The target is the bacterial nucleoid-associated protein NITGR_190055.

Target sequence: MFGKFGDLMKNAQAIQEKMAEMQTELAGKTVEASAGGGMVKITANGLNEILSVHIDEELINMQDRAILEDLVTGAINEVHRKVQALSQEEMGKITGGLNIPGLFPPPQA

Starting antibody Fv, numbered sequentially along each chain: VH: EVQLQQSGTVLARPGASVKMSCEASGYTSKLRRFHWVKQRPGQGLEWIGAIIIGIDYISYIQKFKGKAKLTAVTSTTSVYMELSSLTNEDSAVYYCTLFGAKREPVYWGQGTLVTVSA VL: EIVLTQSPVTLSVTPGDSVSLSCRASRDIDNDLHWFQQTSHESPRLLIKYASTLLSGIPSRFSGSGSGTDFTLSINSVETEDFGMYFCQQSATTLRTFGGGTKLEIK

All structures and binding outcomes here are computational predictions, and none has been measured.

## Variant 1

Tryptophan in place of VH Leu31, phenylalanine in place of VH Ile52 and tyrosine in place of VL Asp32 are predicted to be severely damaging. In the parent sequence, Leu31 in CDR-H1 nestles against the target's Met39, Glu58, Leu59 and Met62, Ile52 meets target Ile67, and Asp32 forms a salt bridge with target Arg65. The variant has no reliable modelled arrangement, so crowding and lost charge are only suspects.

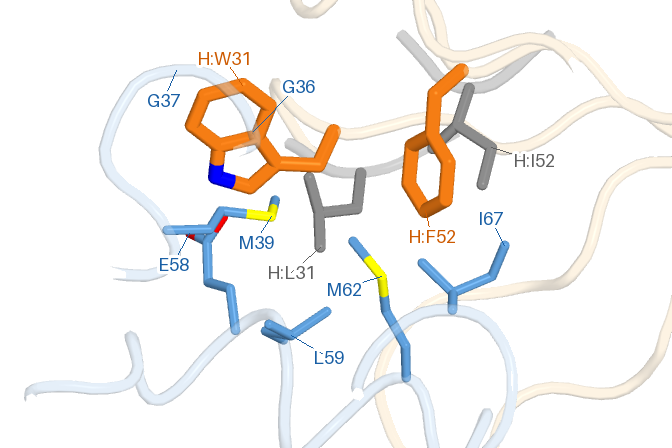
VH Trp31 and Phe52 near target Met39, Met62 and Ile67, with old side chains gray, new ones orange and target residues blue. Only one of the repeated predictions is pictured each time, with dashes for its possible hydrogen bonds; the text follows the consensus of the predictions, so the two can differ.

## Variant 2

Threonine replaces VH Ile55, while glutamate, leucine and threonine replace VL Asp32, Tyr50 and Arg96. The set is predicted to destabilize the complex. Its geometry is uncertain, but it shrinks a hydrophobic CDR-H2 side chain lying against target Gly36 and Met39 and removes Arg96's salt bridge to target Asp64.

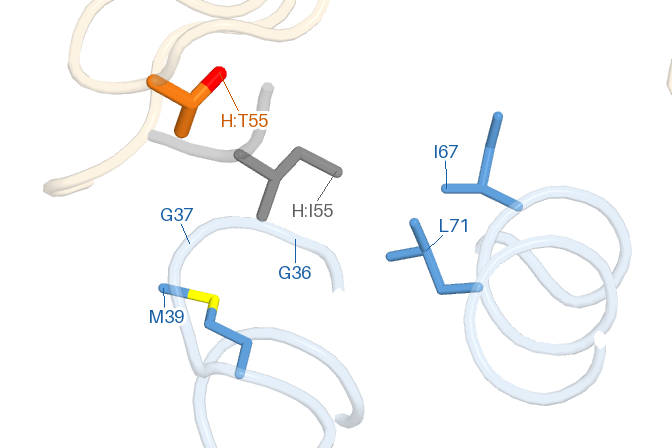
VH Thr55 overlaid on the parent pose near target Gly36 and Met39.

## Variant 3

Leucine in place of VH Lys30, serine in place of VH Lys102 and leucine in place of VL Ala92 are predicted to be strongly damaging. The lysines rest against target Glu58 and Gln63, respectively. Losing their reach may matter, though the model cannot place this variant dependably.

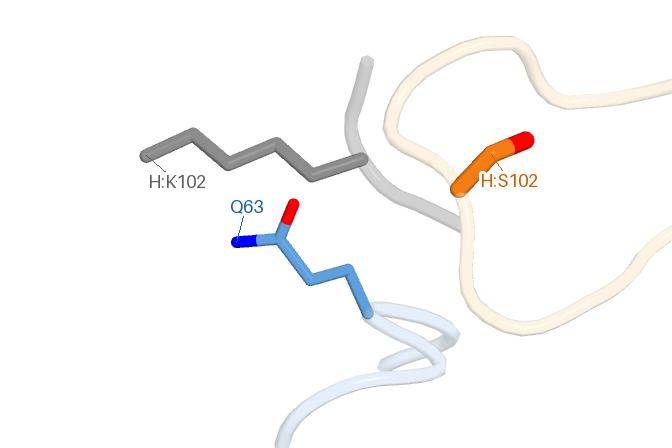
VH Ser102 overlaid on the parent pose near target Gln63.

## Variant 4

With glutamine in place of VH Ile55 and phenylalanines in place of VH Tyr57 and VL Thr93, the complex is predicted to be greatly destabilized. No clear pose emerges. Phenylalanine lacks the hydroxyl that Tyr57 offers target Asp70, and glutamine makes a hydrophobic contact polar.

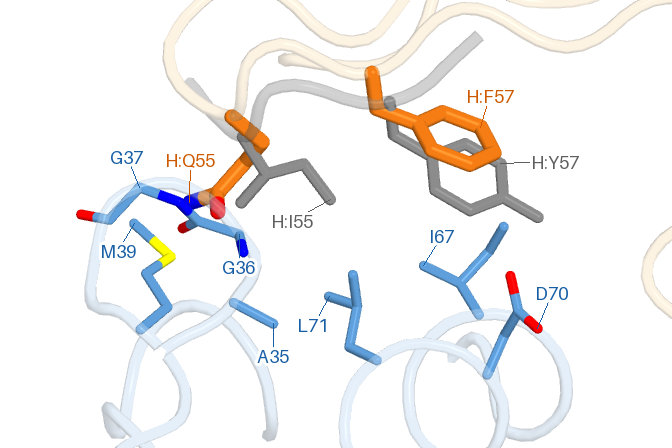
VH Gln55 and Phe57 overlaid on the parent pose near target Met39 and Asp70.

## Variant 5

Arginines replace VH Lys30 and Lys102, phenylalanine replaces VH Tyr57, and methionine replaces VL Arg96. The predicted effect is severely damaging, with the docking unresolved. The arginines preserve charge, but the other mutations remove the groups that bond to target Asp70 and Asp64.

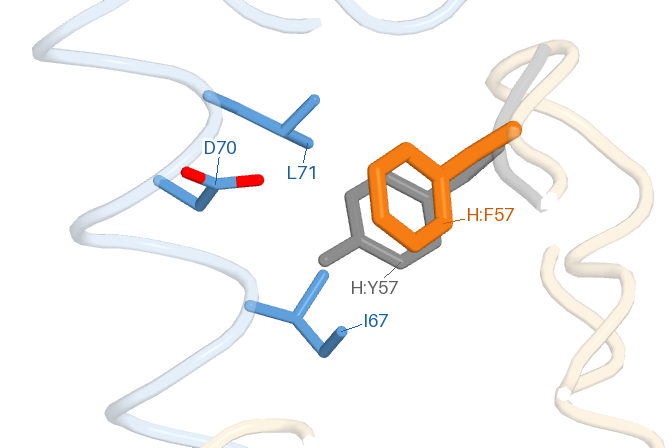
VH Phe57 overlaid on the parent pose near target Ile67 and Asp70.

## Variant 6

Tyrosine in place of VH Leu31, isoleucine in place of VH Tyr57 and glycine in place of VL Ala92 are predicted to be damaging. A ring may fit poorly between the target's methionines, and isoleucine cannot hydrogen-bond to target Asp70. The model is too uncertain to test either idea.

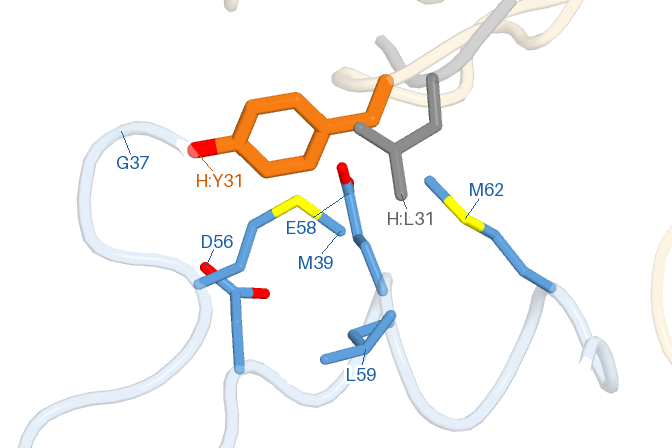
VH Tyr31 near target Met39, Leu59 and Met62.

## Variant 7

Arginine and isoleucine replace VH Leu31 and Arg33, and histidine and tyrosine replace VL Tyr50 and Arg96. Together they are predicted to destabilize the complex. The new contacts are unclear, but target Asp64 loses its arginine partners while a charge enters a largely hydrophobic patch.

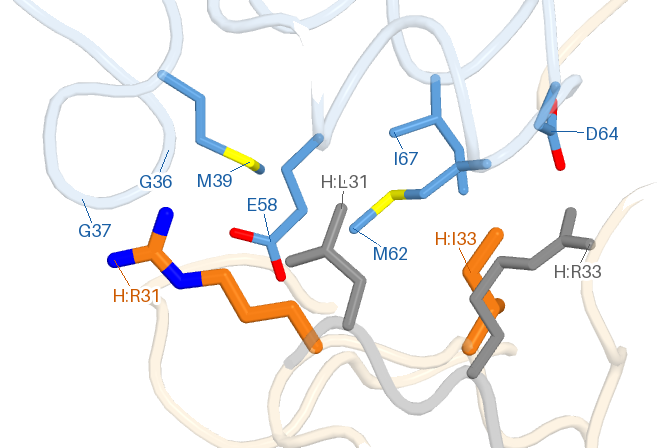
VH Arg31 and Ile33 near target Met39, Met62 and Asp64.

## Variant 8

Glutamate, histidine and glutamine in place of VH Lys30, Leu31 and Tyr57, with proline in place of VL Thr93, are predicted to be highly damaging. Glu30 could repel target Glu58, and histidine is more polar than leucine, but no trustworthy pose supports these inferences.

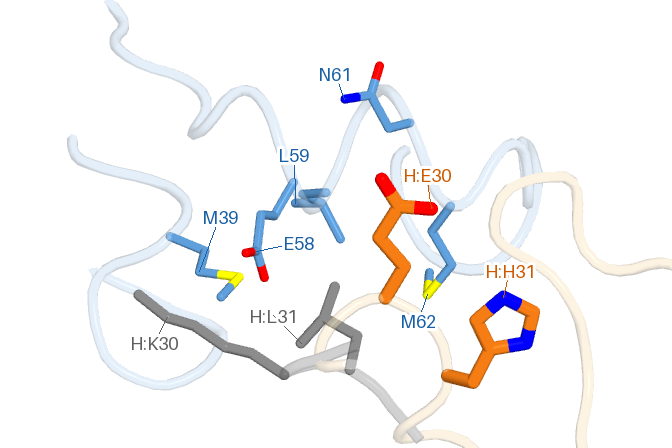
VH Glu30 and His31 overlaid on the parent pose near target Glu58 and Met62.

## Variant 9

Leucine in place of VH Arg33, asparagine in place of VL Tyr50 and valine in place of VL Thr94 are predicted to be advantageous, and this becomes the parent sequence.

Leu33 trades contact with target Met62 and a salt bridge to Asp64 for packing against Ile67, while VH Ile52 picks up Met62. Val94 in CDR-L3 keeps target Ala66 and Ile67 and adds Asp70. Asn50 gives up a hydrogen bond to the target's Gln63 backbone. Hydrophobic cover around Ile67 plausibly outweighs the lost polar bonds, with VL Arg96 still available to Asp64.

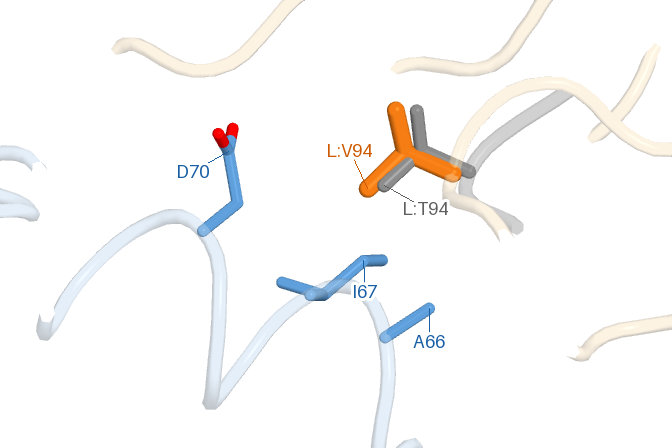
VL Val94 beside target Ala66, Ile67 and Asp70.

## Variant 10

Methionine and serine replace VH Leu31 and Ile55, and tryptophan and asparagine replace VL Asp30 and Val94. This is predicted to be damaging. Met31 loses target Leu59, and Trp30 forfeits a salt bridge to target Arg65. Asn94 hydrogen-bonds to target Asp70, but VH Tyr57 stops doing so. New bonds from VH Asp56 to the target's Gly36 and Gly37 backbone apparently cannot compensate.

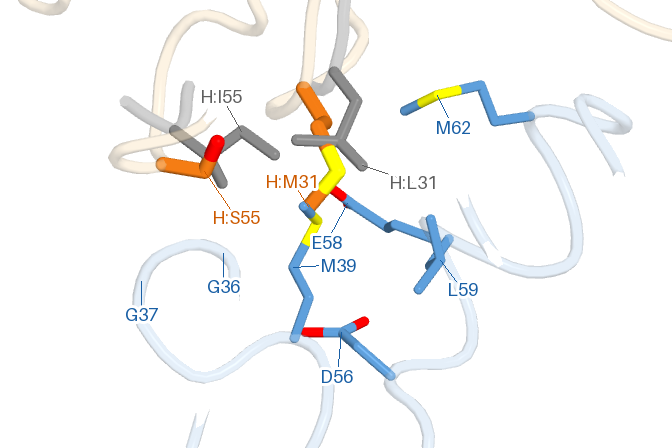
VH Met31 and Ser55 near target Gly36, Met39 and Leu59.

## Variant 11

Methionine and phenylalanine in place of VH Leu31 and Tyr57, plus serine and aspartate in place of VL Asp30 and Ser91, are predicted to destabilize the complex. This time Met31 keeps all of leucine's partners, so the trouble probably lies elsewhere. Phe57 loses target Asp70 and Leu71, Ser30 abandons target Arg65, and Asp91 brings negative charge close to target Asp64.

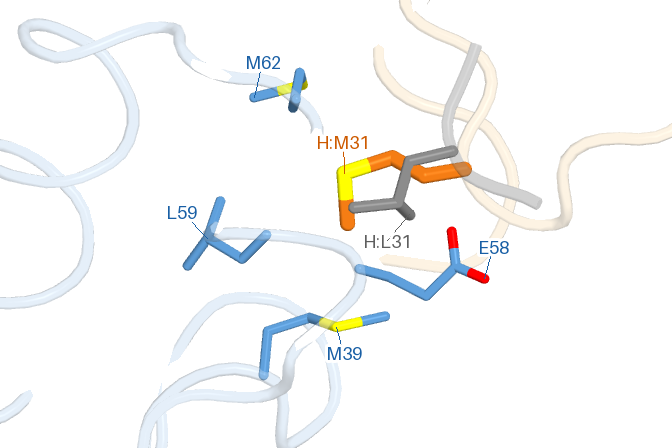
VH Met31 among target Met39, Glu58, Leu59 and Met62.

## Variant 12

Isoleucine, glutamine and leucine replace VH Leu31, Leu33 and Ile55, and asparagine replaces VL Ala92. The combination is predicted to stabilize the complex and is carried forward.

Leu55 retains target Gly36 and Met39 and now reaches Leu59, Met62 and Leu71, perhaps because leucine branches farther from the backbone. Gln33 exchanges target Ile67 for Met62 and a hydrogen bond to Asp64. Ile31 preserves the old contacts, and Asn92 only brushes the target. Fuller hydrophobic packing is an appealing explanation, though no mutation is tested alone.

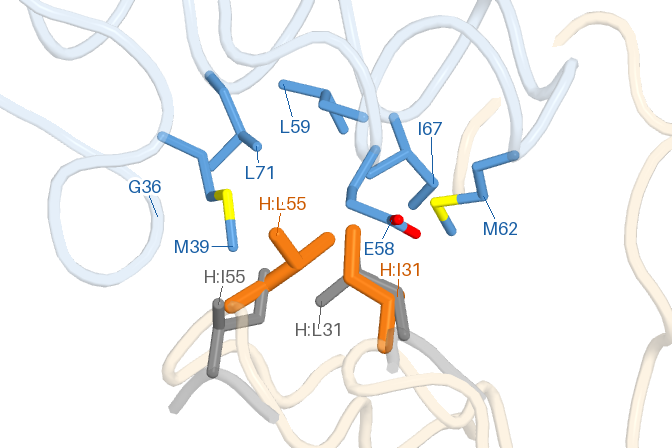
VH Leu55 and Ile31 against target Met39, Leu59, Met62 and Leu71.

## Variant 13

Glutamine, lysine, proline and arginine in place of VH Gly54, Leu55, Tyr57 and Lys102 are predicted to be severely damaging. Lys55 leaves the hydrophobic patch for target Gly37, and Pro57 loses tyrosine's hold on target Ile67, Asp70 and Leu71. Arg102 gains hydrogen bonds to target Asn61, and CDR-H1 gains others to Glu58, but these seem a poor substitute for the CDR-H2 packing.

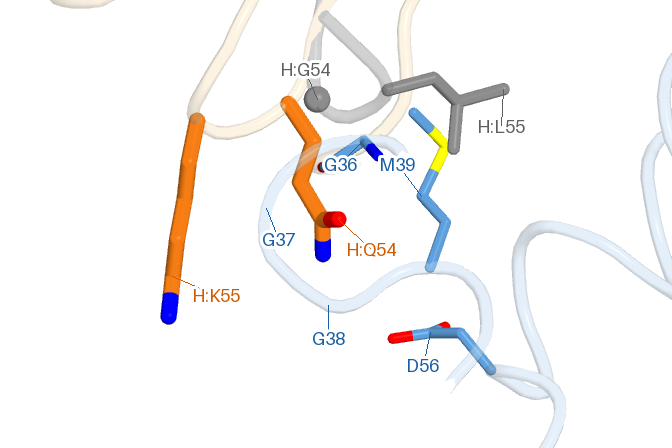
VH Lys55 and Gln54 near target Gly37 and Met39, with the parent overlaid on the new pose.

## Variant 14

In CDR-H3, tyrosine replaces VH Lys102, glycine replaces Arg103 and arginine replaces Pro105. These mutations are predicted to be advantageous and join the parent sequence.

Tyr102 keeps the packing against target Asn61 and the backbone hydrogen bond to Gln63. Gly103 only grazes the target, and Arg105 makes no lasting contact. The gains appear in CDR-H1, where VH Ser29 and Lys30 hydrogen-bond to target Glu58 and Lys30 adds a salt bridge. The antibody may sit slightly differently, since the mutated residues' own contacts do not explain the result.

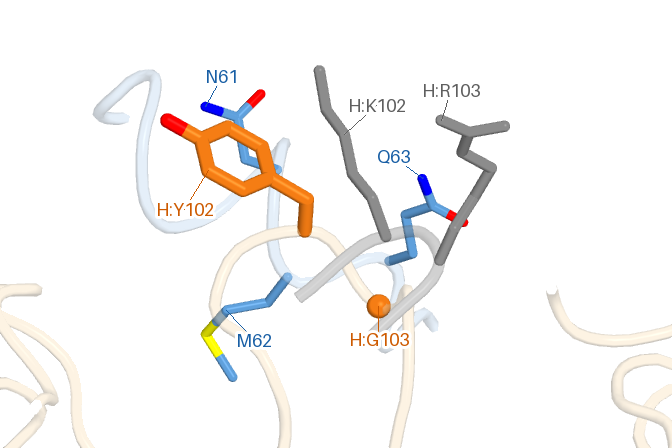
VH Tyr102 and Gly103 near target Asn61, Met62 and Gln63.

## Variant 15

Arginines in place of VH Lys30 and Tyr102, with leucine in place of VL Val94, are predicted to destabilize the complex. Despite its charge, Arg30 loses the salt bridge and backbone hydrogen bond to target Glu58. Arg102 only skims target Asn61 and Gln63, and Leu94 loses target Ala66. VH Ile31 and Tyr57 also shed packing, suggesting a looser fit overall.

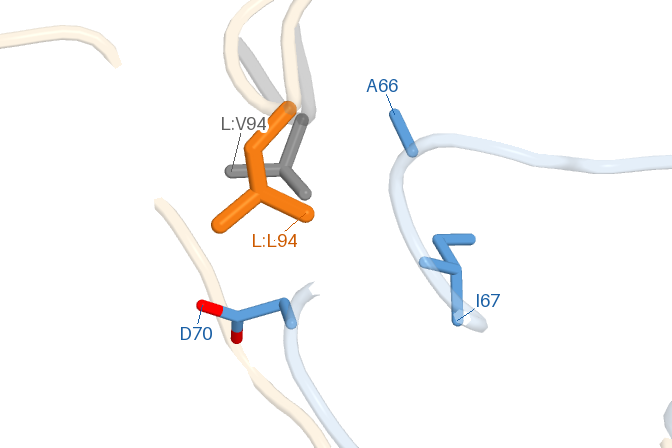
VL Leu94 near target Ala66, Ile67 and Asp70.

## Variant 16

Leucine, alanine and tyrosine replace VH Ile31, Gln33 and Gly103, a change predicted to be damaging. Leu31 misses target Leu59, Ala33 hardly reaches target Met62, and Tyr103 finds no stable partner. VH Ser29 and Lys30 lose their bonds to target Glu58, although VH Ile52 and Tyr102 gain contacts. Leu31 reaches Leu59 in earlier designs, so its surroundings probably matter here.

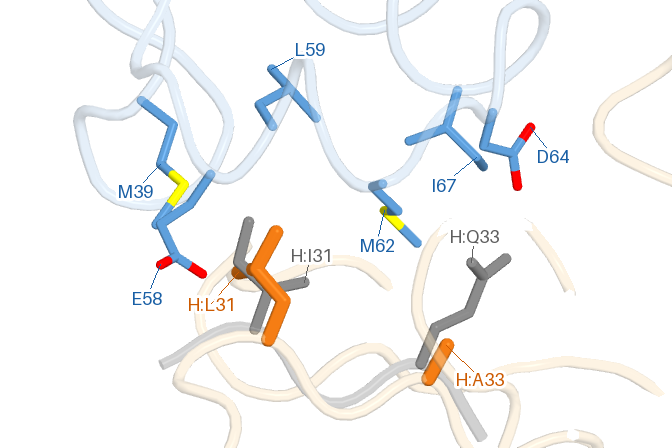
VH Leu31 and Ala33 near target Leu59, Met62 and Asp64.

## What the target wants

The best design is variant 14, which also carries the mutations of variants 9 and 12. It has a confidently modelled interface and is predicted to bind far better than the starting antibody.

Final sequence: VH: EVQLQQSGTVLARPGASVKMSCEASGYTSKIRQFHWVKQRPGQGLEWIGAIIIGLDYISYIQKFKGKAKLTAVTSTTSVYMELSSLTNEDSAVYYCTLFGAYGERVYWGQGTLVTVSA VL: EIVLTQSPVTLSVTPGDSVSLSCRASRDIDNDLHWFQQTSHESPRLLIKNASTLLSGIPSRFSGSGSGTDFTLSINSVETEDFGMYFCQQSNTVLRTFGGGTKLEIK

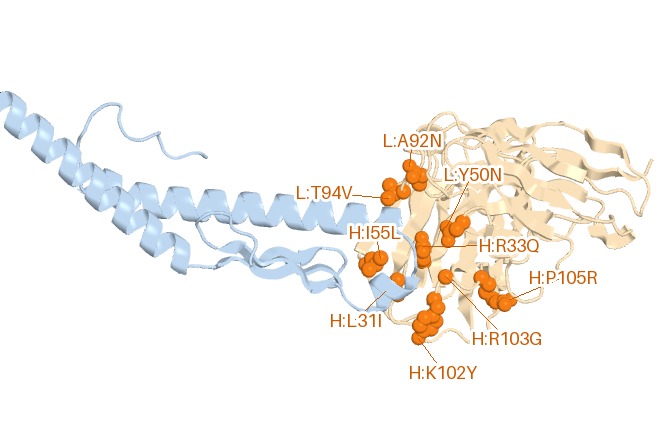
The final complex, with the target pale blue, the antibody pale orange and side chains that differ from the start as orange spheres.

The predictions favor branched hydrophobic side chains at the center: VH Ile31 and Leu55 against the target's Met39, Leu59 and Met62, and VH Ile52 and VL Val94 against its Ile67. VH Gln33 adds cover for target Met62. VH Tyr57 supplies both a ring for packing and a hydroxyl for target Asp70, and every variant replacing it fares worse.

Around that center, they favor complementary polar partners: VH Ser29 and Lys30 for target Glu58, VL Arg96 for target Asp64, and VL Asp30 and Asp32 for target Arg65. VH Tyr102 lies against target Asn61 and bonds to Gln63 through its backbone.

They argue against rings or charge at VH 31, polar side chains at VH 55, extra negative charge near target Glu58 or Asp64, and giving up the final salt bridges. Because every variant combines mutations, these preferences remain inferences.